User: My target is a Pseudomonadota 8-oxo-dGTP diphosphatase, an enzyme that breaks down an oxidized nucleotide. The site is mostly loops, with parts of strands and helices.

Target sequence: MVDHDFGGAKIALLYGGEVLVYLRDEKSGIPWPGCWDLPGGGREGDETPLACVQRETQEEFGIGVSAHQVLWQQRYAGIQPGYPPTWFMVGEITPAQIAAIRFGAEGQRWQMMPVGEFIQHPQGITHLRQRLAGYLERR

Starting nanobody: QLQLVESGGGLVQAGGSMRLSCAASRNFGFDGWGWHRQAPGKQRELVAKIVRGSTDYADSVKGRFTISRDNTKNTVYLQMNSLKVEDTAVYYCAAFLAADYGPYWGQGTQVTVSS

A model of the two together, with the target as the first chain:
């Protein structure tokens, strides 16, 4: 059995210098209210990190992410002792997939956002901005 | 939308027992759960947490309270025994997803322990 110990996964889907983002709801009782977020979420069952991203992206945006669209992935340590690590992925999204997006009920709205704008955005989720910036500096 | 719904609170006499429940409306595969409480005029404090089967308790409740989870029902429980007037508070359920770097919170349930 392959060790899949992780708590969740996020993916930065890139096209034309832009990244797919969505604006989280502004409500009490959730983490990061009103912040720009990336597709992804918590692990369900025994799914792999790719399967987790595929499921979340289908649920949130109505599009399928194929394994070949993933360009890079890295595992990051849990934010507190006892909590599992998370995966951060970078992938490509096609214009056909962007045109096919059907945004789900969670969140205020989505957009393709210039990558530089997201990385410097004061309402972008901090660790996601840092992880994407780190990827771009190495590639 | 994801909701955490607490139940089981109410009025109980000192020395009695009470069980709180908190159910998540969706199976998000939460990494951990916690119970916090806030007494009048005090800050919210951690009472108990369970992360991957490891439990931790505030000193004031050790030996009296037990946290447990049922992953098949997306539910966490707090069994409270030997209740004291000092346990009177609003009790809040929290559920943590590592991918979101923070907990989701319920709206709370009142527990009142009378002498």
């Amino acid at each position: 059995m392959v060790d899949h110990d992780f708590g969740g996964a996020k993916i930065a889907l890139l096209y034309g210098g832009e990244v797919l983002v969505y604006l989280r709801d502004e409500k009490s009782g959730i983490p990061w209210p009103g912040c720009w977020d990336l597709p992804g979420g918590g692990r369900e069952g025994d799914e792999t990190p790719l399967a987790c991203v595929q499921r979340e992206t289908q649920e949130e945006f109505g599009i399928g992410v194929s394994a070949h669209q993933v360009l890079w992935q890295q595992r990051y340590a849990g934010i507190q002792p006892g909590y599992p690590p998370t995966w951060f992925m970078v992938g490509e999204i096609t214009p056909a997939q962007i045109a096919a997006i059907r945004f789900g009920a969670e969140g205020q709205r989505w957009q393709m956002m210039p990558v530089g704008e997201f990385i410097q955005h004061p309402q972008g989720i901090t660790h996601l901005r840092q992880r994407l910036a780190g990827y771009l500096e190495r590639r | 939308q994801l909701q955490l719904v607490e139940s089981g609170g109410g009025l109980v006499q000192a020395g009695g027992s009470m069980r709180l429940s908190c159910a998540a409306s969706r199976n998000f595969g939460f990494d951990g759960w916690g119970w916090h409480r806030q007494a009048p005029g005090k800050q919210r404090e951690l009472v108990a947490k369970i992360v991957r089967g490891s439990t931790d308790y505030a000193d004031s409740v050790k030996g009296r309270f037990t946290i447990s989870r049922d992953n098949t029902k997306n539910t966490v429980y707090l069994q409270m025994n030997s209740l004291k007037v000092e346990d009177t508070a609003v009790y809040y359920c929290a559920a943590f997803l590592a991918a979101d770097y923070g907990p989701y919170w319920g709206q709370g349930t009142q527990v009142t322990v009378s002498s």

Expert: All structures and binding effects here are computed, with nothing measured in an assay. Numbering is sequential along each chain, not by an antibody scheme. Each trial modifies the running best, and its mutations carry forward only if it comes out ahead.

User: Rate R26S, R52K and L97Y together as positive, negative or null for affinity.

Expert: Strongly negative, by prediction. Binder Arg26 forms a salt bridge with target Glu106, which serine cannot keep. Binder Arg52 pairs with target Asp5 and rests on Pro84, while binder Leu97 grazes target Gly42. The variant has no reliable pose, so the cause is unresolved.

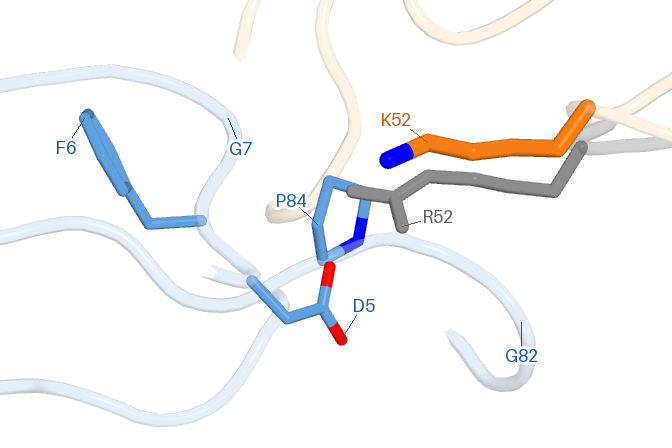
R52K overlaid on the earlier pose near target Asp5 and Pro84, with the old side chain gray, the new one orange and target residues blue. Here and below, any dashes link polar atoms that lie close in one sampled model; the text counts only contacts that most of the models share.

User: Is the F30Y, P103W variant predicted to bind more strongly?

Expert: Yes, it appears to, and it becomes the running best. In CDR3, Pro103 only brushes the target's Gly29–Pro31 loop, whereas tryptophan reaches target Tyr83, plausibly adding aromatic packing. Neither side chain at binder position 30 makes steady contact. Binder Gln1 and Gly29 gain hydrogen bonds to target Glu106 and Arg43, respectively. Neither mutation can take sole credit.

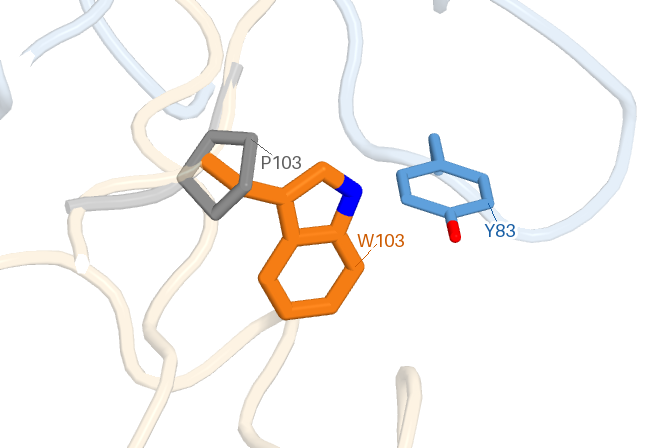
P103W beside target Tyr83.

User: Any binding penalty from G32P?

Expert: None; it's a predicted bonus, and it carries forward. Gly32 in CDR1 has no stable contact, while proline lies against target Tyr83. Proline suits an aromatic face and may stiffen the loop, apparently outweighing losses such as binder Arg26's salt bridge to target Glu106.

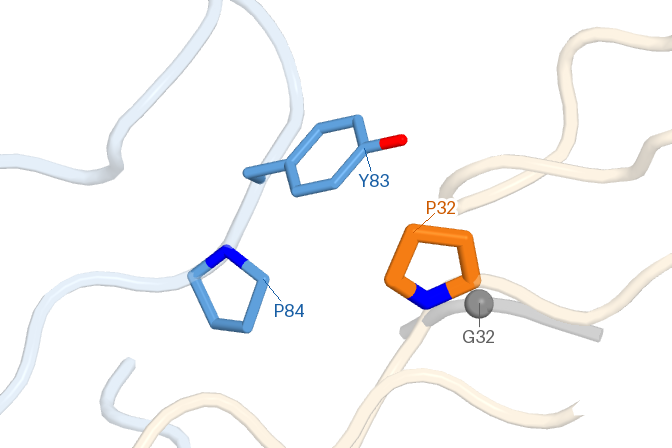
G32P beside target Tyr83 and Pro84.

User: I need a binder at least as good as the running best. Does R26F, A99D, Y104R clear that bar?

Expert: No, it is predicted to fall far short. Binder Arg26 now pairs with target Glu44, Glu56 and Glu59. In CDR3, Ala99 fits against target Gly8 and Gly41, and binder Tyr104 hydrogen-bonds to target Arg24 while covering Ile30 and Pro31. No dependable pose emerges, and any of these charge changes could be responsible.

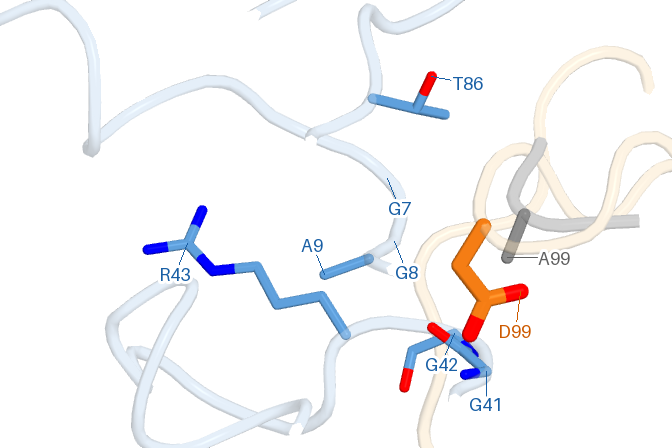
A99D overlaid on the earlier pose near target Gly8 and Gly41.

User: How would you rate just A99D and Y104T for affinity?

Expert: Very negative in the prediction, again without a trustworthy pose. Aspartate may bury a charge against the target's glycines, and threonine is probably too short to replace tyrosine at target Arg24.

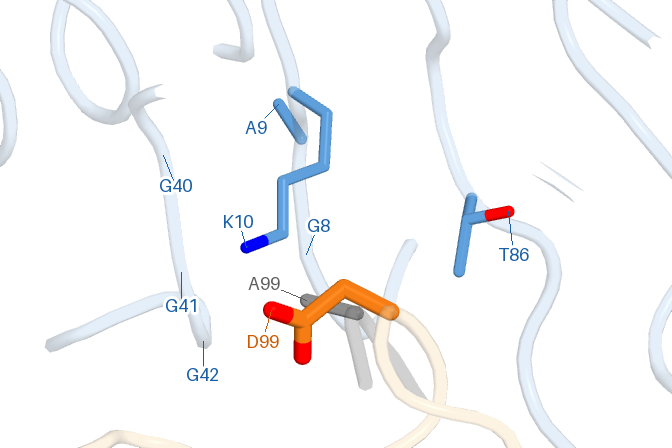
A99D among target Gly8, Lys10 and Gly41.

User: Is W103V predicted to strengthen binding?

Expert: No, it appears comparable, so Trp103 stays. In the running best, tryptophan only skims target Tyr83 and the Gly29–Pro31 loop. Valine keeps the light loop contact, suggesting that the large ring is dispensable.

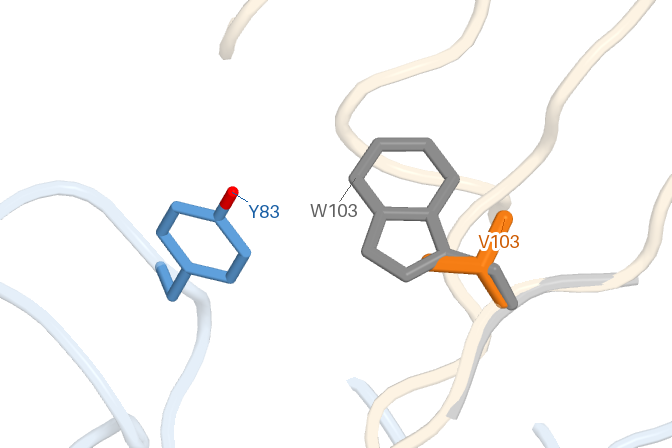
W103V near target Tyr83.

User: Do F28L and G102M carry a binding penalty?

Expert: Yes, a large predicted one. Phe28 in CDR1 lightly touches target Arg43, as Gly102 in CDR3 does target Pro31. These faint contacts don't explain the loss, and the variant cannot be placed confidently. Methionine might crowd the loop or disturb a bend that needs glycine.

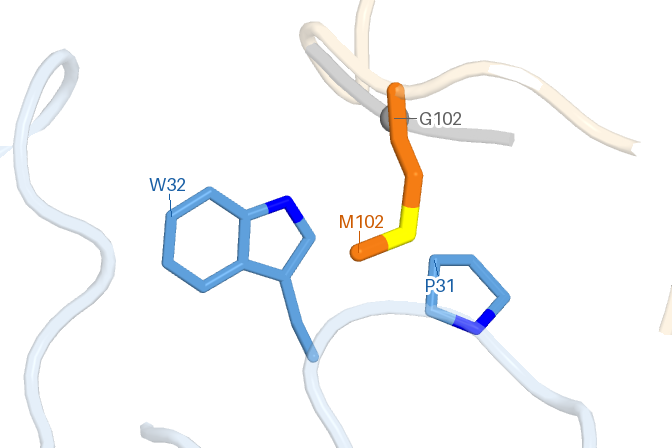
G102M beside target Pro31 and Trp32.

User: Does F28L, P32G, Y101W at least match the running best?

Expert: No, it is predicted to fall short. Removing binder Pro32 gives up its contact with target Tyr83, a likely contributor given proline's earlier benefit. Binder Leu28 makes only glancing contacts, and Trp101, like the tyrosine before it, sits against target Ile79 and His127.

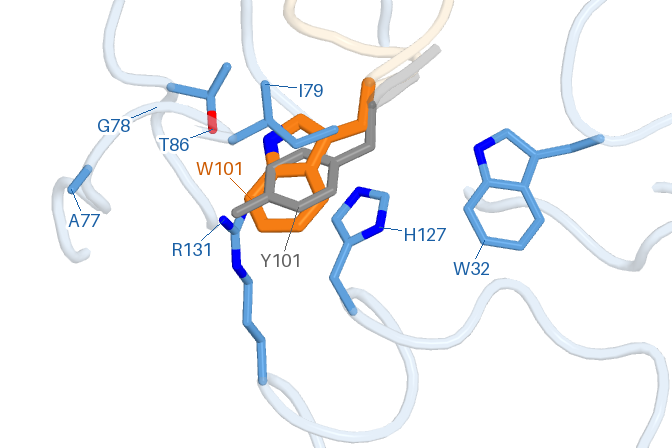
Y101W near target Ile79, His127 and Arg131.

User: Positive, negative or null for affinity: R26L with A99Q?

Expert: Negative, as modelled. Binder Gln99 keeps the glycine contacts and adds target Lys10 and a backbone hydrogen bond to His127. Binder Leu26, however, merely grazes target Glu44, and losing arginine's salt bridges to that acidic patch may outweigh the gains.

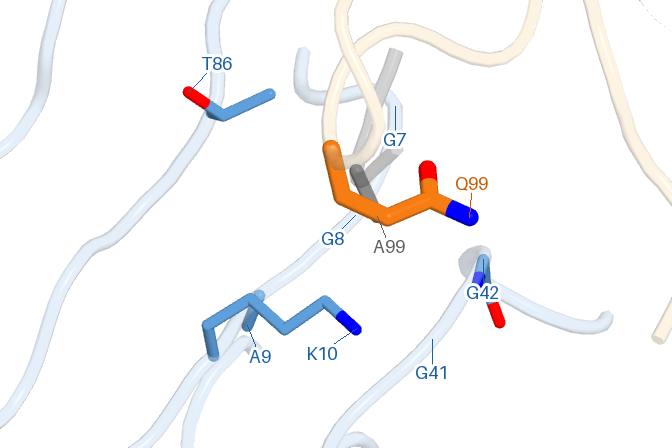
A99Q among target Gly8, Lys10 and Gly41.

User: Should I expect tighter binding from G29W with Y104W?

Expert: No, expect weaker binding. Binder Trp29 finds no steady partner, where glycine brushes target Arg43. Binder Trp104 still covers target Ile30 and Pro31 but lacks tyrosine's hydrogen bond to Arg24. Binder Asp100 also loses its salt bridge to target Lys10, so the added bulk seems to cost polar contacts.

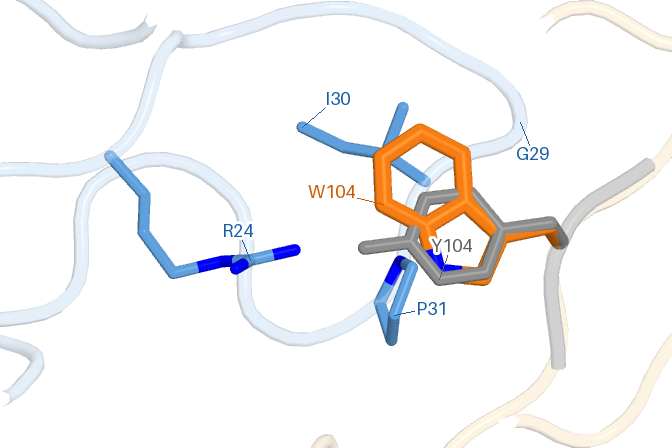
Y104W beside target Arg24, Ile30 and Pro31.

User: Any penalty from K49I, A98S and Y104I?

Expert: Yes, a heavy one is predicted, with no reliable pose. Lys49 in CDR2 hardly meets target Tyr83, while Ala98 in CDR3 nestles against target Gly7 and Pro84. Isoleucine cannot supply binder Tyr104's ring or hydroxyl, which may matter, though its effect isn't isolated.

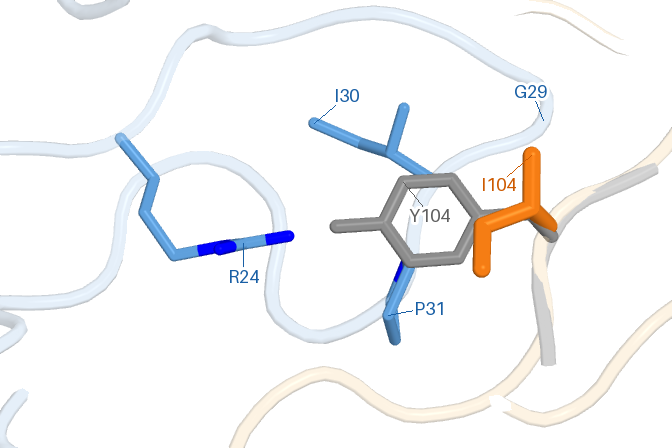
Y104I overlaid on the earlier pose near target Arg24, Ile30 and Pro31.

User: Is P32F, A98H, A99N at least as good as the running best?

Expert: No, it is computed to be far worse. The original compact residues fit against target Tyr83, Pro84, Gly7, Gly8 and Gly41. Enlarging all three could hold the binder away from this surface, but the pose is too uncertain to tell.

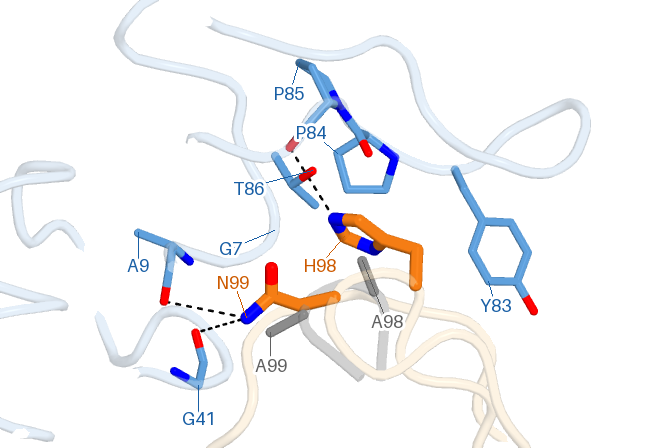
A99N and A98H near target Gly7, Gly41 and Pro84.

User: Rate G29R with P32G for affinity.

Expert: Null, the prediction suggests, so neither is kept. Where glycine only brushes target Arg43, binder Arg29 hydrogen-bonds to the target backbone at Arg43 and Gly45 and forms a salt bridge with Asp46. Those gains may be offset by the nearby positive charge of Arg43 and the loss of proline's packing on target Tyr83.

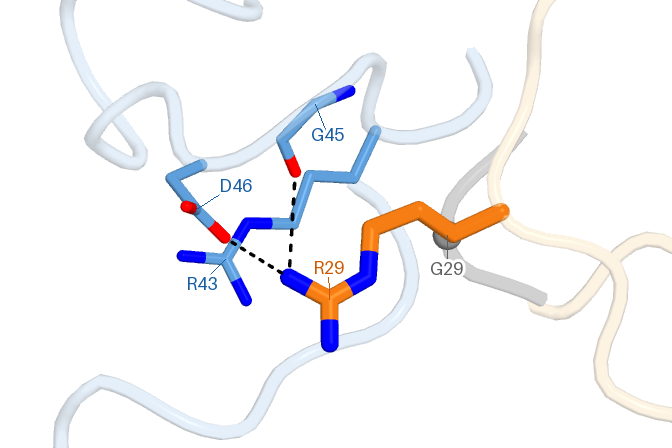
G29R beside target Arg43, Gly45 and Asp46.

User: Is D31N, D100Q, W103F predicted to bind more strongly?

Expert: No, it appears weaker. Binder Gln100 keeps the backbone hydrogen bond to target Trp32 but loses aspartate's salt bridges to Lys10 and Arg24. That plausibly costs more than is gained by easing repulsion from target Asp37. Binder Asn31 trades a faint touch on target Pro84 for a hydrogen bond to Gly7, and binder Phe103 no longer reaches target Tyr83.

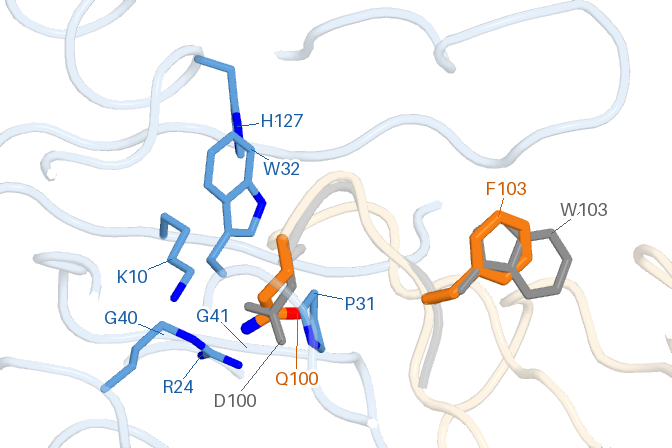
D100Q and W103F with target Lys10, Arg24, Pro31 and Trp32.

User: Is there a binding cost to G29R, D31Q and Y101E?

Expert: None; the prediction is a gain, and this becomes the running best. Binder Glu101 retains tyrosine's packing on target Ile79 and His127 and adds a salt bridge to Arg131. In CDR1, where both old residues make only light contact, Arg29 pairs with target Asp46 and Gln31 hydrogen-bonds to target Gly7's backbone. Better charge matching is a reasonable explanation, though the credit can't be divided.

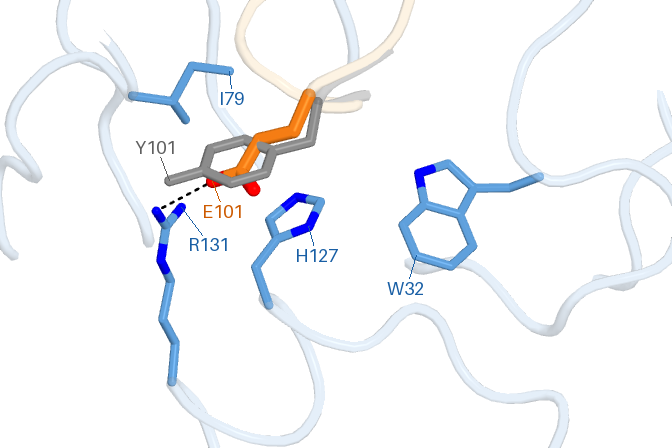
Y101E beside target Ile79, His127 and Arg131.

User: Does A99Q, E101L, G102L clear the bar set by the running best?

Expert: No, it is predicted to fall below it. Binder Leu102 packs against target Pro31 and Trp32, beyond glycine's light touch, but binder Leu101 loses target Ile79 and the Arg131 salt bridge. Binder Gln99 loses target Gly8, and binder Arg26 parts from target Glu59. The new hydrophobic contact apparently doesn't compensate.

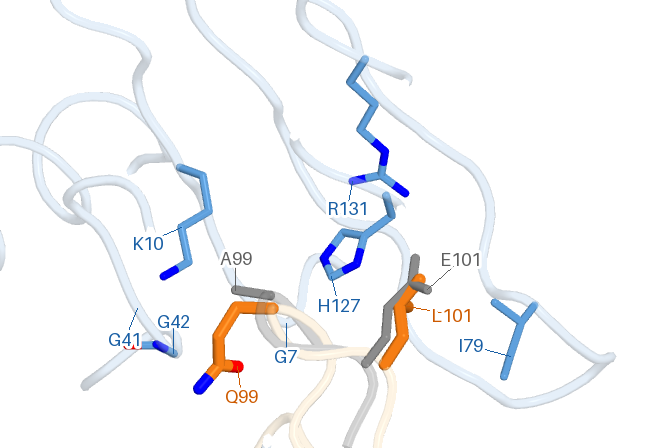
A99Q and E101L with target Lys10, Gly41, His127 and Arg131.

User: Which design is best overall?

Expert: The one carrying F30Y, P103W, G32P, G29R, D31Q and Y101E. It is predicted to be far better than the start, with a confidently modelled interface.

Final sequence: QLQLVESGGGLVQAGGSMRLSCAASRNFRYQPWGWHRQAPGKQRELVAKIVRGSTDYADSVKGRFTISRDNTKNTVYLQMNSLKVEDTAVYYCAAFLAADEGWYWGQGTQVTVSS

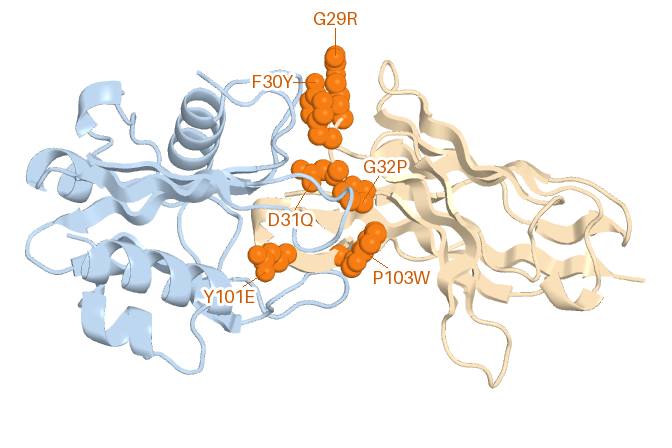
The final complex, with the target pale blue, the binder pale orange and side chains changed from the start as orange spheres.

User: What does this target want from a binder?

Expert: The predictions favor matched charges. Binder Arg26, Arg29 and Arg52 face the target's Glu44 and Glu59, Asp46, and Asp5, respectively. In CDR3, acidic Asp100 and Glu101 meet target Lys10, Arg24 and Arg131.

They also favor nonpolar packing around target Tyr83, from binder Val51, Phe96 and Pro32, the only residue shown to help as a single mutation. Binder Tyr104 offers both a ring for target Ile30 and Pro31 and a hydrogen bond to Arg24, while binder position 103 tolerates valine or tryptophan.

The predictions argue against enlarging binder Ala98, Ala99 or Gly102, replacing Tyr104, or removing the charges at 26, 100 and 101, although each of these cautions rests on mutations made in combination.